# Design review: a nanobody against L-rhamnose mutarotase

Target, bacterial L-rhamnose mutarotase: MKRKASIMFVHQDKYEEYKQRHDDIWPEMAEALKAHGAHHYSIFLDEETGRLFAYLEIEDEEKWRKMADTEVCQRWWKSMAPLMKTNSDFSPVAIDLKEVFYLD

Starting nanobody, numbered sequentially along the chain: QVQLQESGGGLVEAGGSLRLSCLGSGLEFLSGTMGWFRQAPGKEREFVASIGGDGRSTNYADSVKGRFTISRDNAKNTVYLQMSSLKPEDTAVYYCAGGRGGRGVVWGQGTQVTVSS

Predicted structure:
């Protein structure tokens, strides 16, 4: 499996709602993530800056890339867009991070 | 502790109807989106239908659109799946599911639906 990490950005006044929306994740969103090979998905918030640090492990890059084209993912992005910085297609603005250390 | 229990499955002839129920226990059941999934033998579990917490937002898999209706009664902590025009291809174990306050998805134990030709 490949390890992936990124930074996203939640608005300063939306921290609690961002957490609550993930606590109540849609069952179909959770199943779609699993079906597209996602594992060990964690999101951490830096409350001083509103930066969200996402980490996950993926089975296959091609399979994972198709997640964005799913109807459920596009509905999820639109529902979350008021809480966070997004591109014009409602996808989260994200900075991909380079892995610089791994200890098994 | 949140628990989900499905009921209403059984044996039915093709073209027939069944109504599945999913009874939730626990205070968190009614706060979010609930869904129905199904799994046929030797196949992966697939999405069937979902309904938002207010009962207004519904989504359906293409294979069941026009034949299945999801609904909920929050006063009874219950989600329903009305199935009509059933086909042998609808034969599966049906599961309901919902979010669990940041601890993933809660699944019921399932109810068998068998559609004879």

Binding was never measured; all structures and outcomes here came from computational prediction.

## 1. G101D and G102S

With G101D and G102S, the nanobody was predicted to perform far worse than the current lead, the starting design. Both CDR3 glycines had made backbone-to-backbone hydrogen bonds with target Asp23, and the candidate had no reliable placement. Charge repulsion or lost flexibility could be responsible, but the edits were not separated.

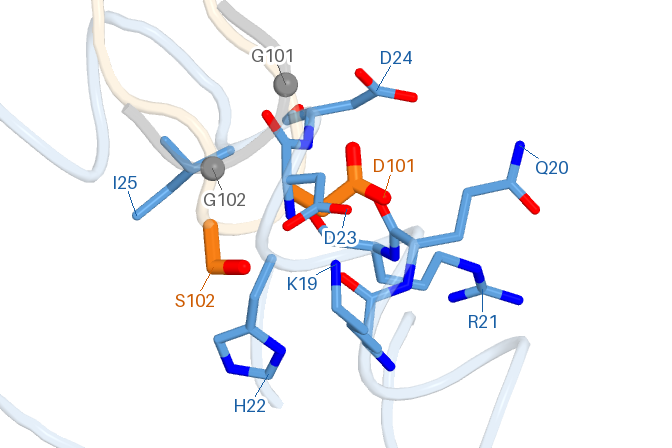
G101D and G102S overlaid on the earlier pose near target Asp23 and Asp24, with old side chains gray, new ones orange and target residues blue. These views use one predicted model apiece and draw its polar contacts as dashes; the text counts only contacts that most of the models share.

## 2. N59E

With N59E, the binder's predicted hold on the target loosened. Asn59 in CDR2 had rested against target Arg75. Glutamate might have paired with that arginine, but no dependable pose emerged, leaving the loss unexplained.

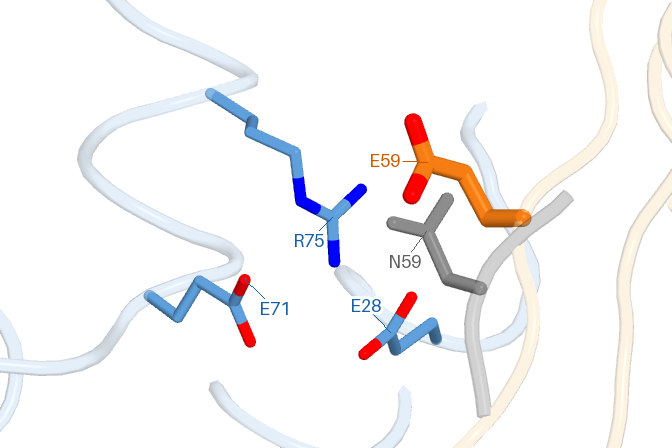
N59E with target Glu28, Glu71 and Arg75.

## 3. T33F

Predicted binding with T33F improved. Thr33 in CDR1 had packed against target Trp26. Phenylalanine spread across Asp24, Trp26 and Pro27, and its backbone hydrogen-bonded to Asp24. This broader fit apparently outweighed the loss of binder Ala97 and Val105 packing against Pro27. The candidate became the current lead.

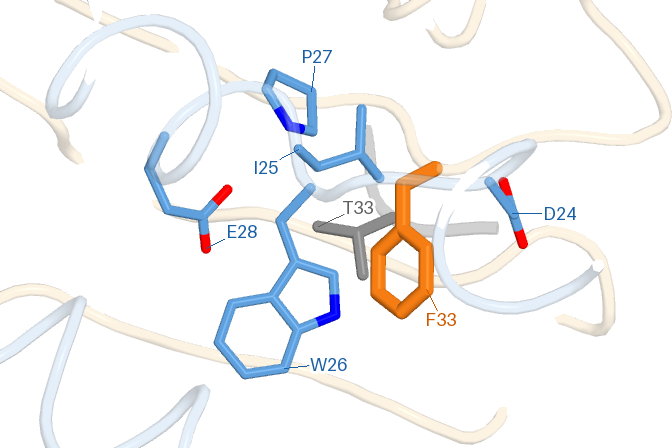
T33F beside target Asp24, Trp26 and Pro27.

## 4. F29S and R100G

The modelled complex bearing F29S and R100G was about as tight as the current lead's. Position 29 in CDR1 had no consistent target contact, and position 100 in CDR3 only grazed target Asp23, before and after. Binder Phe33 lost its bond to Asp24 while Gly102 gained one to Asp23, possibly a balanced trade. Neither edit was kept.

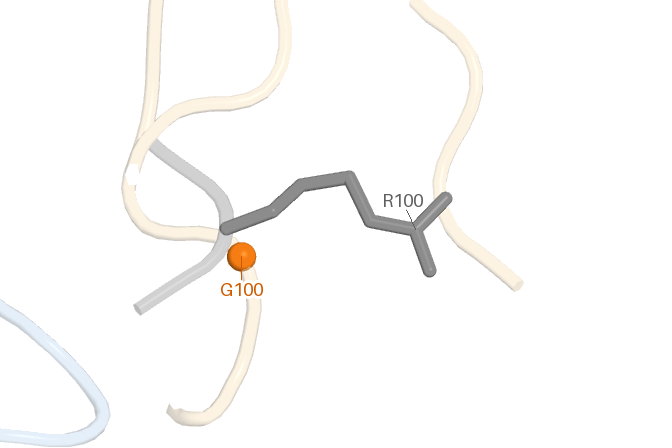
R100G, with no target residue near enough to draw.

## 5. G35L

Set against the current lead, the G35L candidate showed far inferior predicted binding. Gly35 in CDR1 had brushed target Pro27, and with leucine the binder could not be placed reliably. There was probably too little room for a bulky side chain.

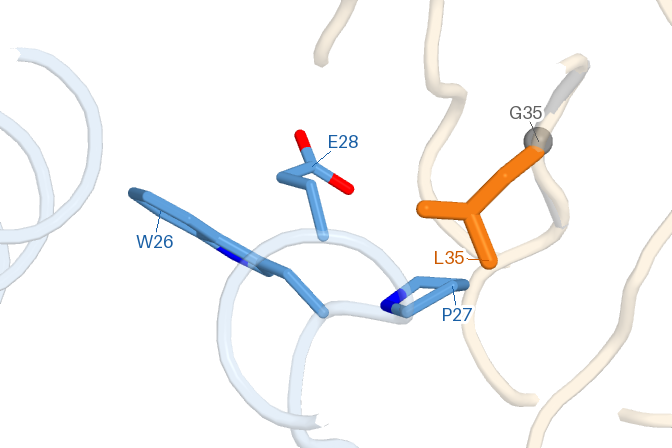
G35L overlaid on the earlier pose, with target Trp26, Pro27 and Glu28.

## 6. G35S and N59S

The computed consequence of G35S and N59S was weaker binding. Binder Ser35 packed against target Pro27, while Ser59 kept asparagine's hydrogen bond to target Arg75 but lost its packing. Binder Phe33 also lost its Asp24 bond and Pro27 contact. Gains in CDR3 apparently did not compensate, though neither edit could be blamed alone.

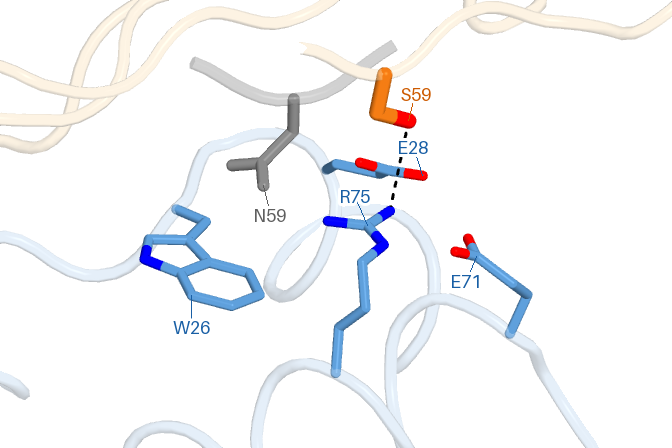
N59S with target Trp26, Glu28, Glu71 and Arg75.

## 7. R100E

The R100E form was predicted to perform far worse than the current lead. Binder Arg100 had only skimmed target Asp23, yet glutamate left no trustworthy pose. Since glycine had been tolerated here alongside F29S, repulsion from target Asp23 and Asp24 seemed likelier than a strict need for arginine.

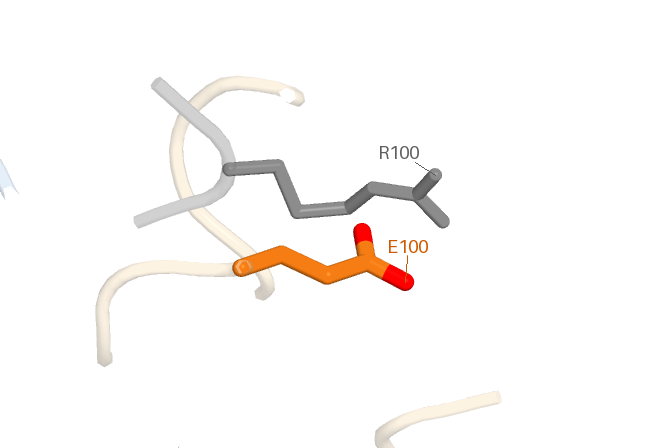
R100E, with no target residue close enough to show.

## 8. G98W and G99P

With G98W and G99P, the modelled hold loosened sharply. In CDR3, Gly98 had made no stable target contact, and Gly99 had grazed target Pro27. The candidate had no credible pose. Tryptophan's bulk or proline's rigid backbone may have distorted the loop.

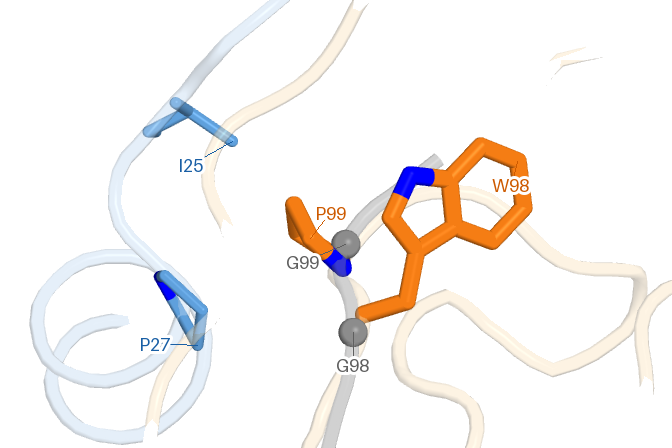
G98W and G99P with target Ile25 and Pro27.

## 9. G32N and G98P

Predicted binding with G32N and G98P worsened greatly. Gly32 in CDR1 had lightly touched target Asp24, binder Gly98 had no regular partner, and the new placement was uncertain. Either replacement may have restricted a backbone shape that glycine allowed.

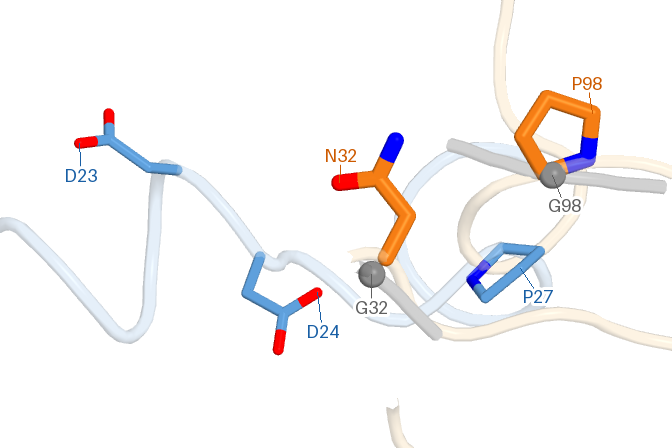
G32N and G98P overlaid on the earlier pose, with target Asp23, Asp24 and Pro27.

## 10. G98T

The complex bearing G98T was predicted to be tighter than the current lead's. Unlike glycine, binder Thr98 reached target Pro27, though only just. Binder Val105 gained packing against target Ala30, while Phe33 lost its Pro27 contact and Asn59 its Arg75 hydrogen bond. These changes did not clearly explain the gain; a modest branched side chain may have steadied CDR3. G98T joined T33F in the current lead.

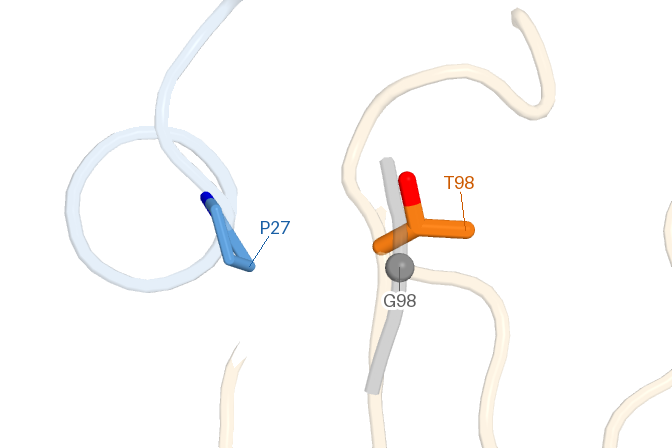
G98T beside target Pro27.

## 11. F33W

Compared with the current lead, the F33W candidate had far inferior computed binding. Binder Phe33 had packed against target Asp24 and Trp26, with a backbone bond to Asp24. Tryptophan gave no reliable pose, perhaps because its double ring was too large.

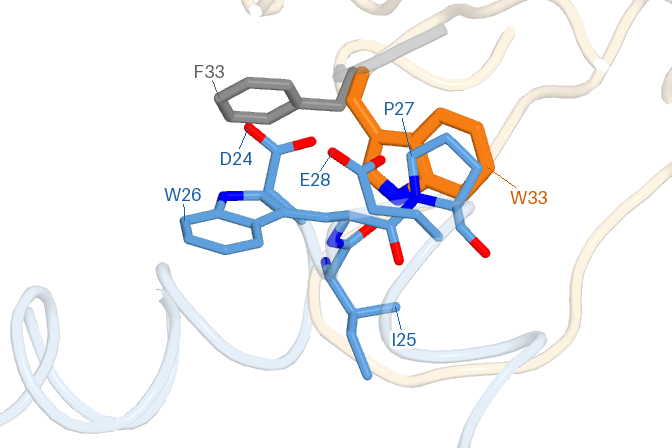
F33W overlaid on the earlier pose, with target Asp24 through Glu28.

## 12. F33L

F33L, in turn, was predicted to weaken binding greatly. With leucine replacing the binder's ring beside target Asp24 and Trp26, no convincing placement remained. Hydrophobicity alone seemed insufficient at a site that apparently preferred a flat, moderately sized side chain.

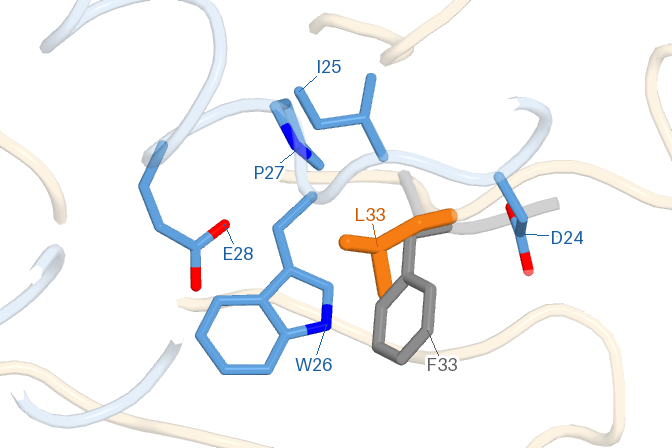
F33L overlaid on the earlier pose, with target Asp24 through Glu28.

## 13. R100Y

The R100Y form performed far worse than the current lead in the prediction. In this lead, binder Arg100 formed a salt bridge with target Asp24, whereas tyrosine merely brushed Asp23 and Asp24. Despite gains elsewhere, binder Phe33 lost its Asp24 bond, and Phe37 and Ser50 lost their contacts with target Glu28. Given glycine's earlier tolerance, ill-fitting bulk may have mattered alongside the missing charge.

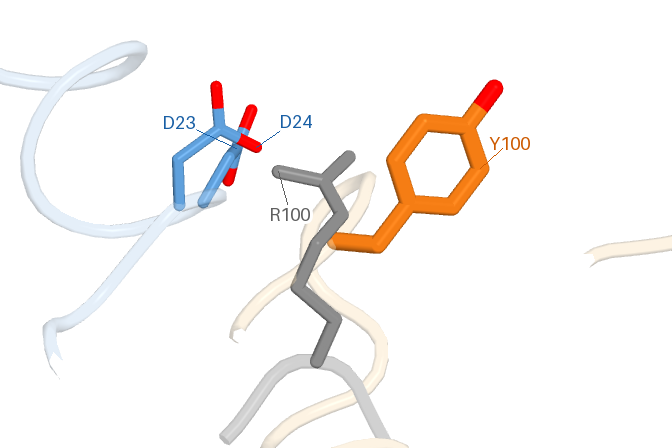
R100Y with target Asp23 and Asp24.

## 14. V105Q

With V105Q, the predicted hold was essentially unchanged. Val105 in CDR3 had packed against target Ala30 and Glu31. Glutamine kept the Ala30 contact and traded Glu31 packing for hydrogen bonds to target Lys34 and the Pro27 backbone. Such bonds compete with water, which may explain the lack of benefit. Valine was retained.

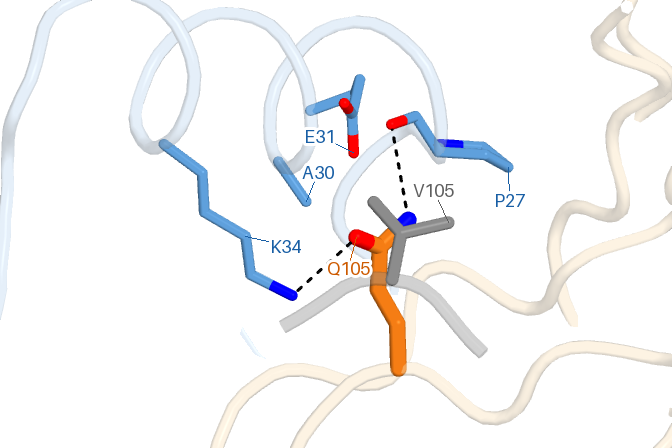
V105Q with target Pro27, Ala30, Glu31 and Lys34.

## 15. F33H and G99A

Predicted binding with F33H and G99A improved greatly. Binder His33 preserved phenylalanine's packing and backbone bond, and added hydrogen bonds to target Trp26 and to both the backbone and side chain of Asp24. Binder Ala99 packed against target Pro27, which glycine had only grazed. A polar ring and an extra methyl both plausibly helped, but neither was tested alone. Both entered the current lead.

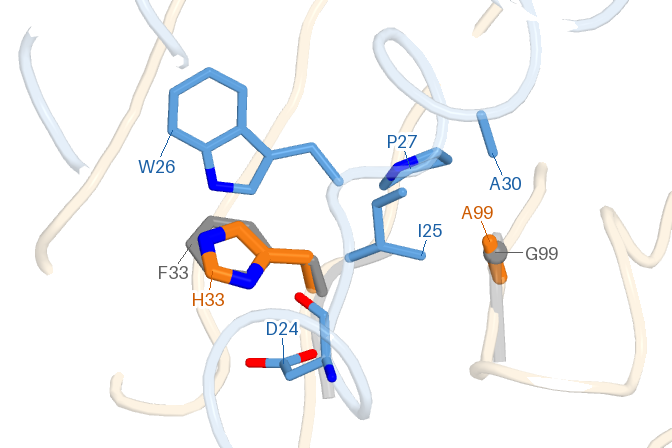
F33H and G99A with target Asp24, Ile25, Trp26, Pro27 and Ala30.

## 16. H33V and M34Y

The complex bearing H33V and M34Y was predicted to be far looser than the current lead's. Binder Val33 packed against target Trp26 and Pro27 but lost all of histidine's hydrogen bonds. Position 34 in CDR1 only skimmed Pro27 with either side chain, and binder Ser50 lost its bond to target Glu28. Removing the polar ring was a likely cause, although Tyr34 could have contributed.

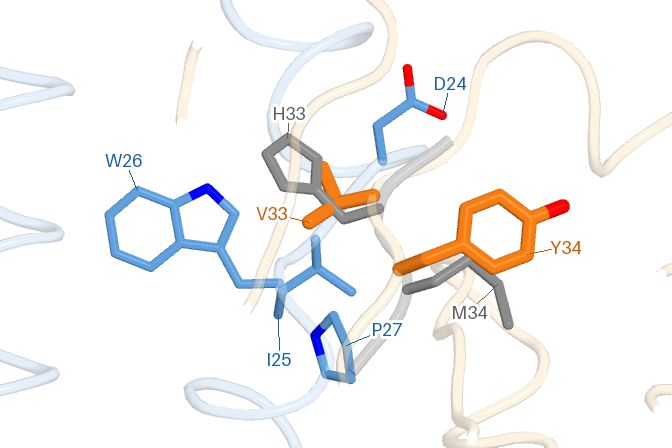
H33V and M34Y with target Asp24 through Pro27.

## 17. V105Y

Set against the current lead, the V105Y candidate showed inferior predicted binding. Binder Tyr105 extended valine's packing from target Ala30 and Glu31 to Pro27 and Lys34, and added hydrogen bonds, including one to the Pro27 backbone. These richer contacts did not explain the decline, and valine stayed.

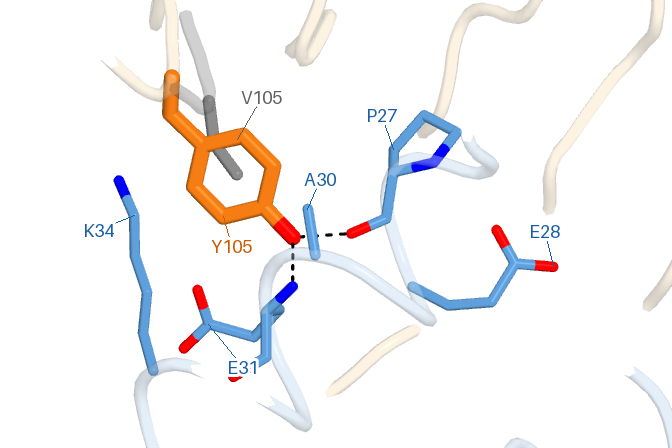
V105Y with target Pro27, Glu28, Ala30, Glu31 and Lys34.

## The resulting design

Candidate 15 was best overall, carrying T33H, G98T and G99A relative to the start. Its predicted binding was far better than the starting design's, and its interface was modelled with confidence.

Final sequence: QVQLQESGGGLVEAGGSLRLSCLGSGLEFLSGHMGWFRQAPGKEREFVASIGGDGRSTNYADSVKGRFTISRDNAKNTVYLQMSSLKPEDTAVYYCATARGGRGVVWGQGTQVTVSS

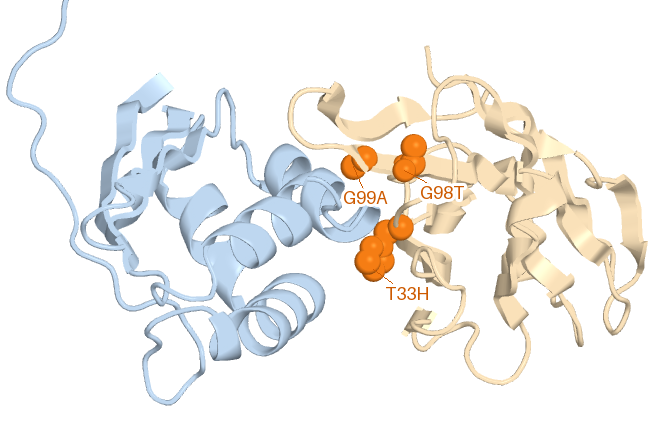
The final complex, with the target pale blue, the binder pale orange and side chains differing from the start as orange spheres.

## What the predictions favored

The predictions favored a binder fitted around the target stretch from Asp23 to Glu31. Binder position 33 did best with a single flat ring against Asp24 and Trp26, particularly hydrogen-bonding histidine, tested together with Ala99. In CDR3, the preferred arrangement had modest side chains near target Pro27 (Thr98 and Ala99), Gly101 bonding to the Asp23 backbone, and compact Val105 against Ala30 and Glu31, where glutamine was also tolerated.

The binder's framework aromatics Phe37, Phe47 and Trp107 covered target Pro27, Glu28 and Glu31, and Ser50 hydrogen-bonded to Glu28, though none was varied. Asn59 against target Arg75 and Gly35 were best left alone.

The predictions disfavored tryptophan or leucine at binder position 33, leucine at 35, glutamate at 59 or 100, and tyrosine at 100 or 105. Paired edits that put proline or tryptophan at 98–99, or replaced Gly101 and Gly102, also fared poorly. Well-fitting side chains counted for more than sheer size or additional contacts.